A methionine on a surface loop, with a tyrosine beside it, marks the site addressed here on the UpxZ family transcription anti-terminator antagonist of Bacteroides thetaiotaomicron. All structures and outcomes below came from computation, and no affinity was measured.

Target sequence: MMGILLQKKIADLYSLANRLLHIGDNEGYVYADDLSALQQSIHKQINDLYSQRGETPEQDATLCLAILQGYNVSMYANPEDEDRKRSVLQRSLTLLDALPPSLLKQQLSAVCHGMQELCETN

Starting 63-residue minibinder: MTTKEYLMEQLADNIKLYKRELRILEHAKKRGNRDYPFIKHHFESAENALRRVIKIEEILAKQ

Computed backbone of the complex, before any changes:
Amino acid sequence: MMGILLQKKIADLYSLANRLLHIGDNEGYVYADDLSALQQSIHKQINDLYSQRGETPEQDATLCLAILQGYNVSMYANPEDEDRKRSVLQRSLTLLDALPPSLLKQQLSAVCHGMQELCETN
Amino acid sequence: MTTKEYLMEQLADNIKLYKRELRILEHAKKRGNRDYPFIKHHFESAENALRRVIKIEEILAKQ
Repeated sequence: MMGILLQKKIADLYSLANRLLHIGDNEGYVYADDLSALQQSIHKQINDLYSQRGETPEQDATLCLAILQGYNVSMYANPEDEDRKRSVLQRSLTLLDALPPSLLKQQLSAVCHGMQELCETN
Repeated sequence: MTTKEYLMEQLADNIKLYKRELRILEHAKKRGNRDYPFIKHHFESAENALRRVIKIEEILAKQ
């Protein structure tokens, strides 16, 4: 079983990402300070998770998917974040070789290949 | 989930993000906001979202 602390941090990142993606949907007006606070929280959570590894390829893939989702909703792009995002993407591509056929592998593959196409813009 | 389904979800998300950034910039303009780092950040965020929308539409059109 993936550690309870790691599972909670992954769930928290998805919750933050979902809140960021949907801020303003029901209220109409978006305060930039609220948006910035969510983005900072997402970046803090990604930075905490970035150096962690799952104990199995499946746990590590789940971790990578969460980090990539955090980057997908964040519109802030500094050089360090771009380098880290590309590093996680490469890590995810390597994990695909280790994963058995599964919904998890299918999800990771779809995200990786979609992100590669988006990131290869010149 | 397929790559196409992922890209269609990203398209919808980035359209929403783009429109949200434009609302923030329009509000700043109406209030006479001269915080140039703030304006630059949200303008770049809008440009990034729009660039992704255009790229995704191009990818999907090839399929």

The binder's first helix ran from the target's Gly114 and Met115, past Leu21 and that loop methionine, Met75, to Tyr29. Its second helix met target Tyr76, Glu117 and Leu118. Each round mutated the best binder so far, termed the reference, and was compared with it.

Round 1 combined Ser45 to Glu with Ile56 to Val, which was predicted to leave the binder less able to bind. On the second helix, Val56 still met target Leu118, but Glu45 lost the serine's slight contact with target Met75, and binder His41 left target Tyr76. Neither mutation could be blamed separately.

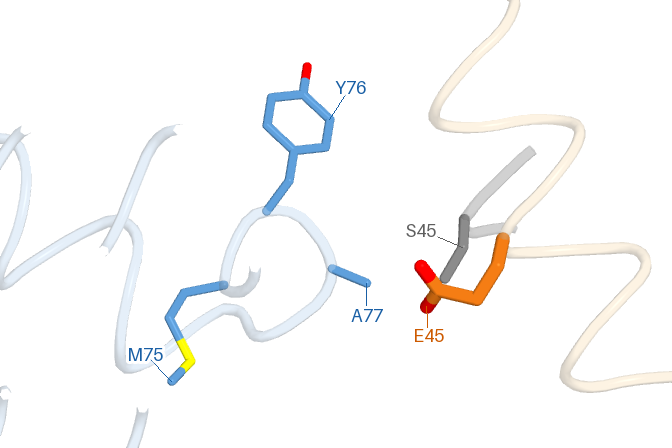
Ser45 to Glu near target Met75, Tyr76 and Ala77, with the old side chain gray, the new orange and target residues blue. Dashes in these pictures mark polar contacts in a single prediction; the discussion ignores those that don't recur across predictions.

In round 2, with Ile56 to Trp, the modelled association was far weaker than in the reference. The isoleucine had rested against target Leu118, whereas the variant could not be placed reliably. The indole was probably too bulky for that space.

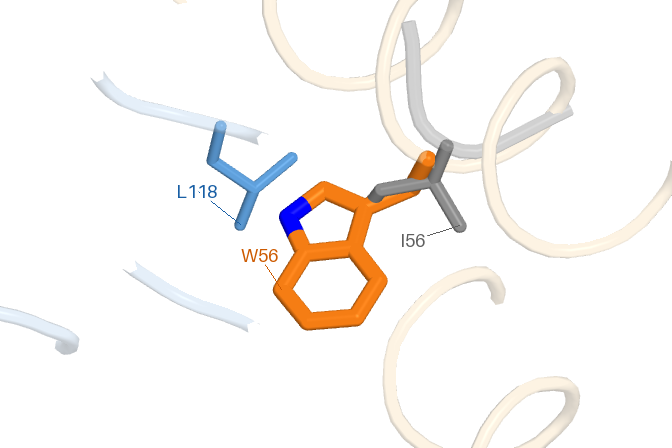
Ile56 to Trp, overlaid on the reference pose beside target Leu118.

Introduced in round 3, His27 to Gly did not appreciably alter predicted binding. The histidine, late in the first helix, had lain against target Tyr29 and hydrogen-bonded to it. Glycine did neither, so these contacts appeared dispensable. The reference was retained.

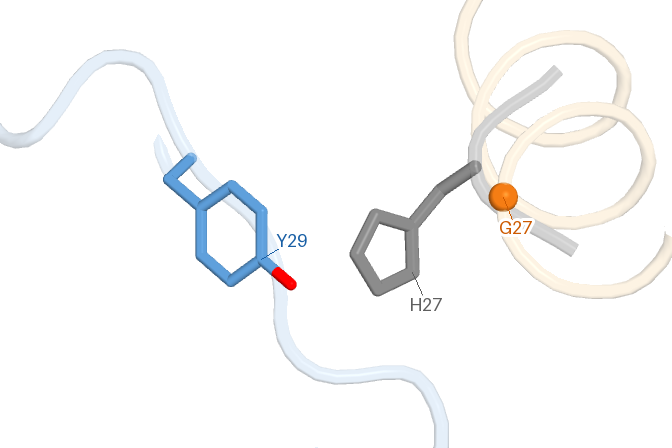
His27 to Gly beside target Tyr29.

For round 4, Gln10 to Asn with Lys55 to Gln, the computed strength of binding shrank. Asn10 turned a marginal contact with target Asn72 into a hydrogen bond, while Gln55 only grazed target Leu118, against which the lysine had lain. The lost packing may have outweighed the new bond, though neither mutation was tested alone.

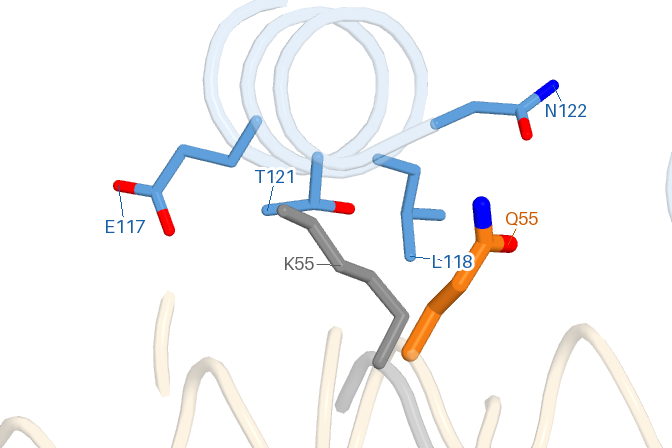
Lys55 to Gln near target Leu118, Thr121 and Asn122.

Following His27 to Trp and Arg51 to Glu in round 5, the complex showed essentially unchanged predicted binding, and neither was kept. Trp27 traded the hydrogen bond to target Tyr29 for contact along Gly28, Tyr29 and Val30. Binder position 51 made no lasting contact with either charge.

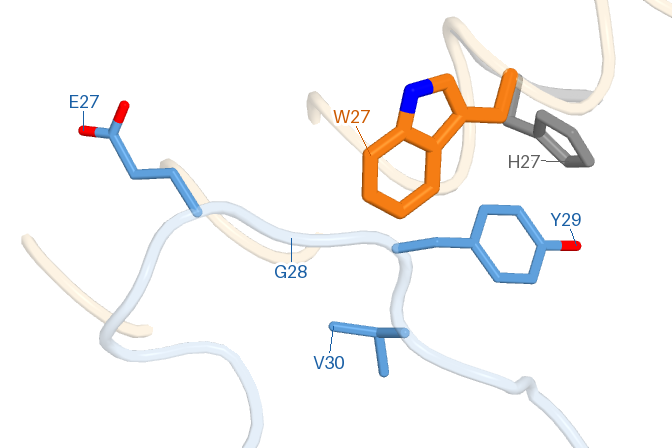
His27 to Trp beside target Gly28, Tyr29 and Val30.

The Ile59 to Lys variant of round 6, set against the reference, was a far weaker binder in the model. Ile59, near the binder's C terminus, had leaned on target Glu117, and the variant had no dependable binding mode. Despite the neighbouring acid, the position seemed to need nonpolar packing more than a positive charge.

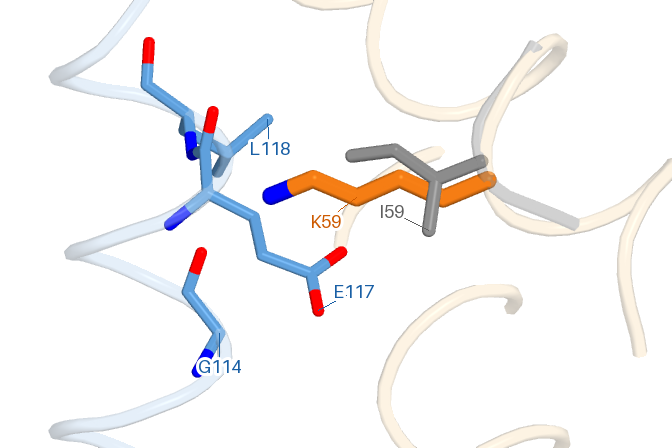
Ile59 to Lys, overlaid on the reference pose near target Glu117 and Leu118.

Tyr6 to Arg, in round 7, was expected to leave the binder far less able to bind. The tyrosine had hydrogen-bonded to target Asn72 while covering Val111, Gly114 and Met115. No reliable complex emerged with arginine, whose flexible, charged chain presumably suited this nonpolar patch poorly.

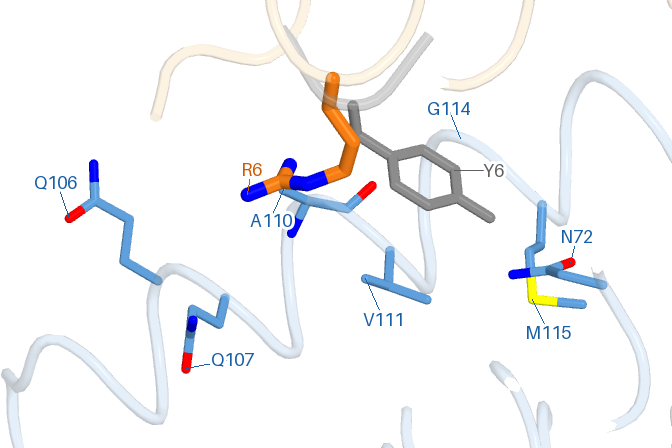
Tyr6 to Arg, overlaid on the reference pose near target Asn72, Val111, Gly114 and Met115.

In round 8, with Leu17 to Phe, the predicted association was far stronger. Midway along the first helix, leucine had reached only target Met75, whereas the ring also reached Leu21 and Val73, apparently filling a hydrophobic hollow. Binder Ile24 also gained contact with target Val30. This variant became the reference.

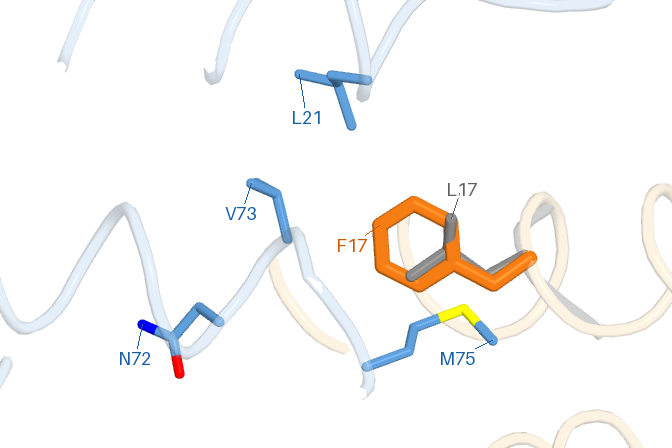
Leu17 to Phe among target Leu21, Val73 and Met75.

Swapped into that reference in round 9, Phe17 to Trp impaired modelled binding. Tryptophan kept target Met75 but exchanged Leu21 and Val73 for Leu20, Leu35 and Gln39, suggesting that the larger ring could not sit in the same hollow. Phe17 stayed.

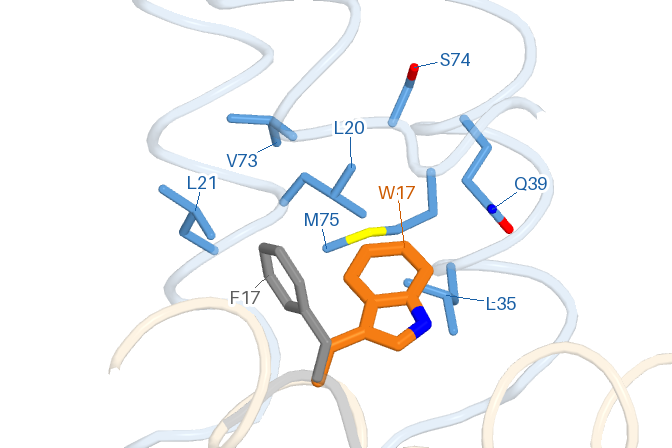
Phe17 to Trp among target Leu20, Leu35, Gln39 and Met75.

For round 10, Asn48 to Lys with Ile59 to Val, the predicted strength of binding grew. Lys48 replaced a hydrogen bond to the backbone of target Met75 with packing against Met75 and Tyr76, and Val59 touched target Leu118 as well as Glu117. Binder Arg52 also settled against target Met75 and no longer lay near the like-charged Lys85. The credit could not be divided, and both mutations were carried forward.

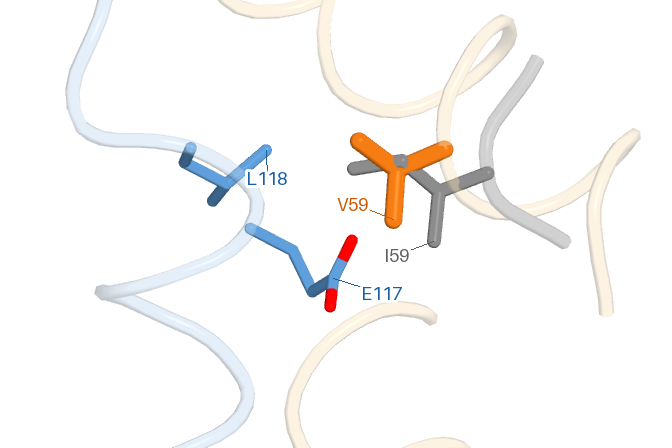
Ile59 to Val beside target Glu117 and Leu118.

Following Arg23 to Ala in round 11, computed binding was about the same. Alanine gave up the first-helix arginine's hydrogen bonds to the backbone of target Gly24 and Gly28, and some neighbouring contacts lapsed. Those bonds apparently contributed little overall, though Arg23 remained in the reference.

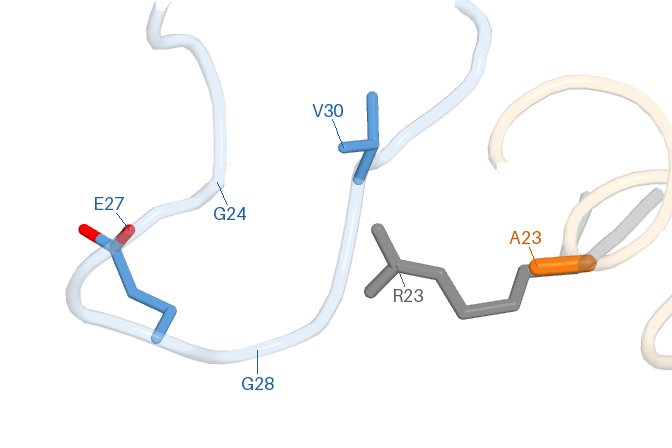
Arg23 to Ala near target Gly24 and Gly28.

The Leu7 to Met variant of round 12 was predicted to be a roughly equivalent binder and was not adopted. Early in the first helix, methionine lost contact with target Gly114 but held Leu118, so either nonpolar chain seemed adequate.

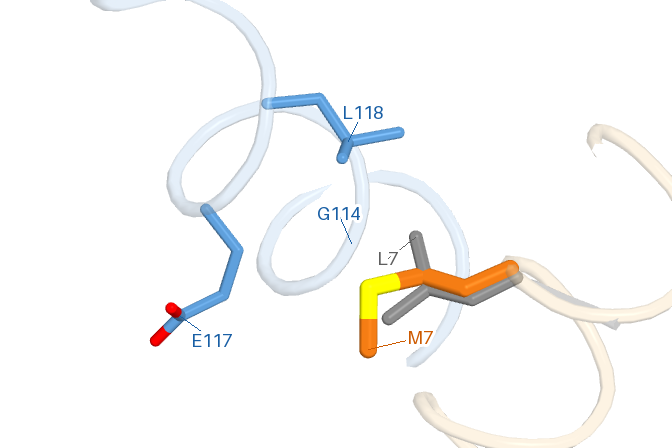
Leu7 to Met near target Gly114 and Leu118.

Round 13 paired Phe17 to Tyr with Val59 to Arg, leaving the binder far less able to bind in the model. Tyr17 kept the same partners but brought a hydroxyl among them. Arg59 hydrogen-bonded to the backbone of target Glu117 and lost Leu118. Round 6 cast suspicion on the charge, although burying the hydroxyl could also have been costly.

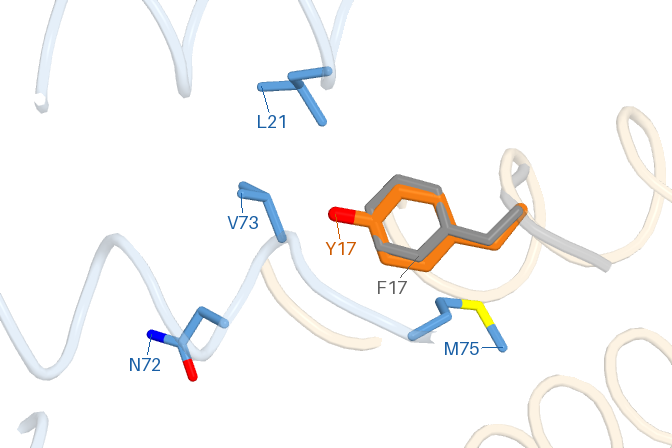
Phe17 to Tyr among target Leu21, Val73 and Met75.

In round 14, with Ile56 to Phe and Val59 to Lys, the computed association was far weaker. Phe56 still met target Leu118, but binder positions 7 and 59 both lost it. Bulk at 56 and lysine at 59 had each fared badly alone, so either could have contributed.

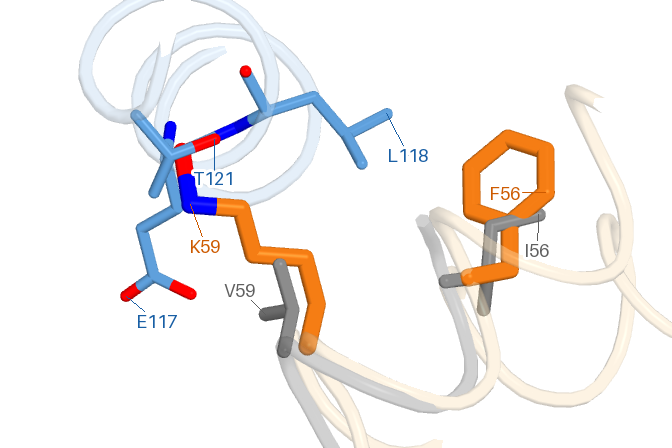
Val59 to Lys and Ile56 to Phe near target Glu117, Leu118 and Thr121.

Introduced together in round 15, Lys16 to Asn and Arg52 to Val impaired predicted binding. Asn16 kept a hydrogen bond to the backbone of target Leu21 but lost packing there and the salt bridge to Asp25. Val52 forfeited the arginine's contact with target Met75 and its hydrogen bonds to the backbone of Tyr71, Asn72 and Ser74. Either shortened side chain might explain the decline.

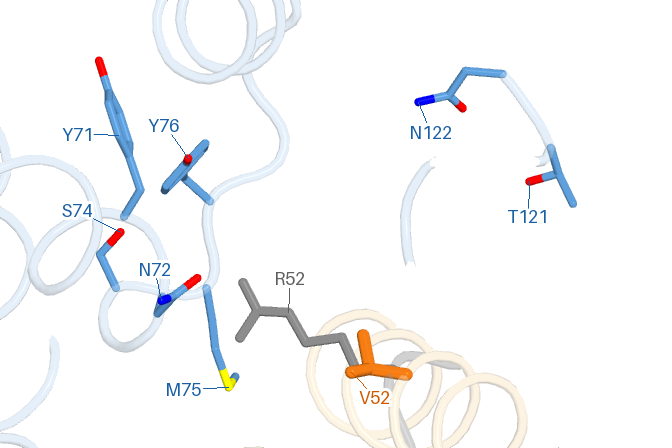
Arg52 to Val near target Tyr71, Asn72, Ser74 and Met75.

For round 16, Lys48 to Ile, the modelled strength of binding grew. Isoleucine lay against target Met75 and Ala77, where lysine had met Met75 and Tyr76, and binder Arg20 gained target Leu35. A branched, uncharged side chain probably fitted this loop more closely. The mutation joined the reference.

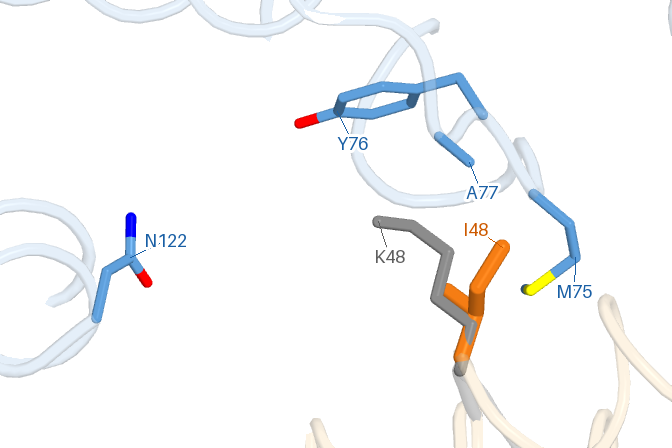
Lys48 to Ile beside target Met75, Tyr76 and Ala77.

Following Thr3 to Val and Ile48 to Met in round 17, the complex showed poorer predicted binding. Both positions kept their target partners, His113 for Val3 and Met75 and Ala77 for Met48. The cost may have been indirect, as binder Ser45 left target Met75 and binder Arg52 lost its bond to target Ser74.

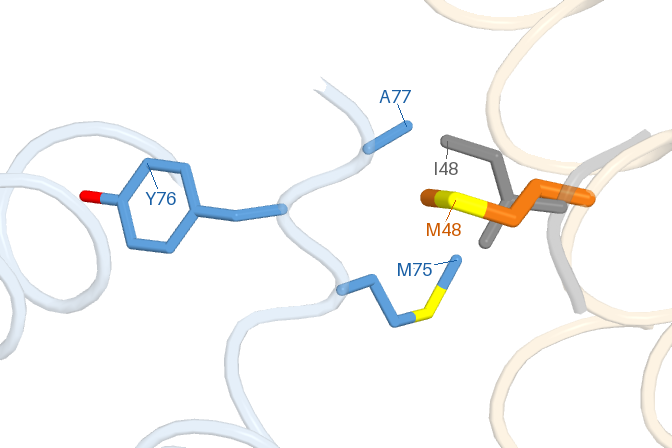
Ile48 to Met beside target Met75, Tyr76 and Ala77.

The Asp13 to Val variant of round 18 was computed to be a weaker binder. Both side chains touched target Leu21 from the first helix, so the local contact did not explain the result. Among the changes elsewhere, binder Tyr6 lost target Met115 and binder Arg52 lost target Met75.

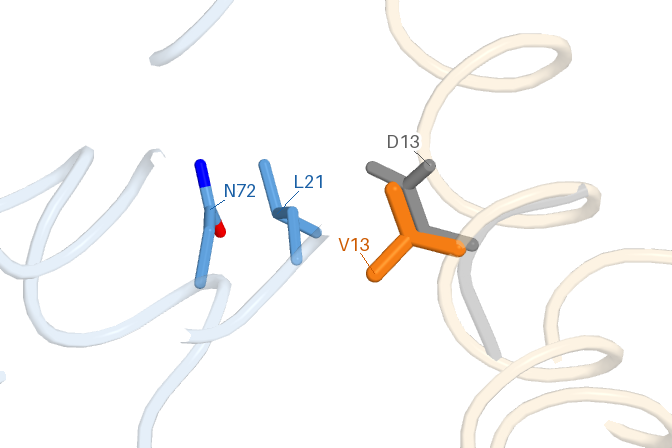
Asp13 to Val near target Leu21 and Asn72.

Round 19 combined Phe17 to Val with Lys55 to Leu, which was predicted to leave the binder far less able to bind. Leu55 reached target Thr121 and Asn122 in addition to Leu118, but Val17 retained only target Met75, and the binder shifted position. An underfilled hollow was a plausible cause, though not an isolated one.

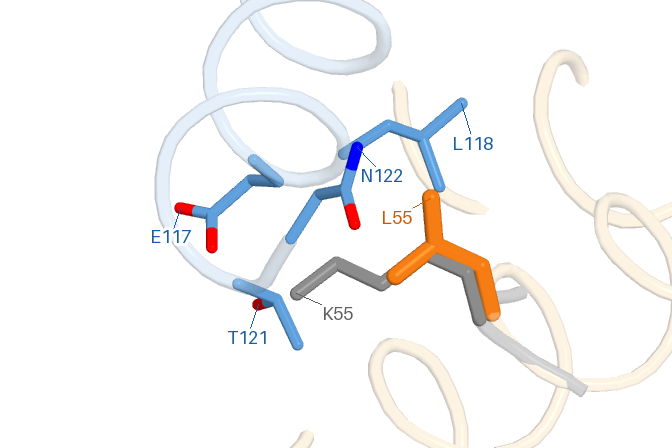
Lys55 to Leu near target Leu118, Thr121 and Asn122.

The best design overall was that of round 16. It differed from the start by Leu17 to Phe, Asn48 to Ile and Ile59 to Val, and its predicted binding was far better, with a confidently modelled interface.

Final sequence: MTTKEYLMEQLADNIKFYKRELRILEHAKKRGNRDYPFIKHHFESAEIALRRVIKIEEVLAKQ

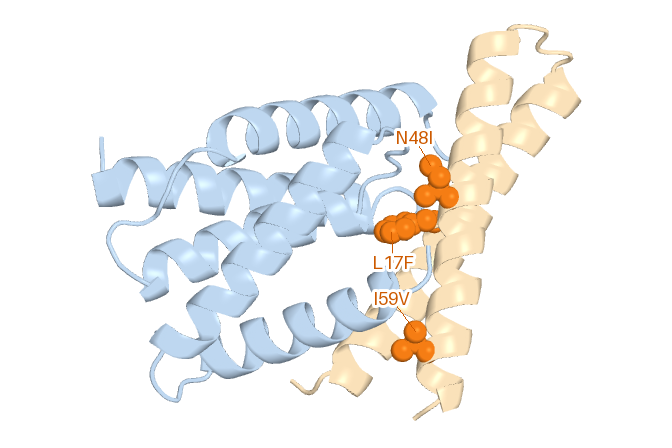
The final complex, with the target pale blue, the binder pale orange and side chains that differ from the start as orange spheres.

The predictions favored closely sized nonpolar side chains around target Met75: phenylalanine at binder position 17, spanning target Leu21, Val73 and Met75, and isoleucine at 48, against the loop. Along the target helix bearing Gly114 and Leu118, they favored the binder's Tyr6, leucine or methionine at 7, isoleucine at 56 and a branched aliphatic residue at 59. Binder Lys16, Arg20 and Arg52 supplied hydrogen bonds to the target backbone, although none was tested alone, and aspartate was preferred to valine at 13. Positions 23, 27 and 51 tolerated the changes tried. The predictions argued against tryptophan at 17 or 56, arginine at 6 and positive charge at 59 and, from paired mutations only, against tyrosine or valine at 17.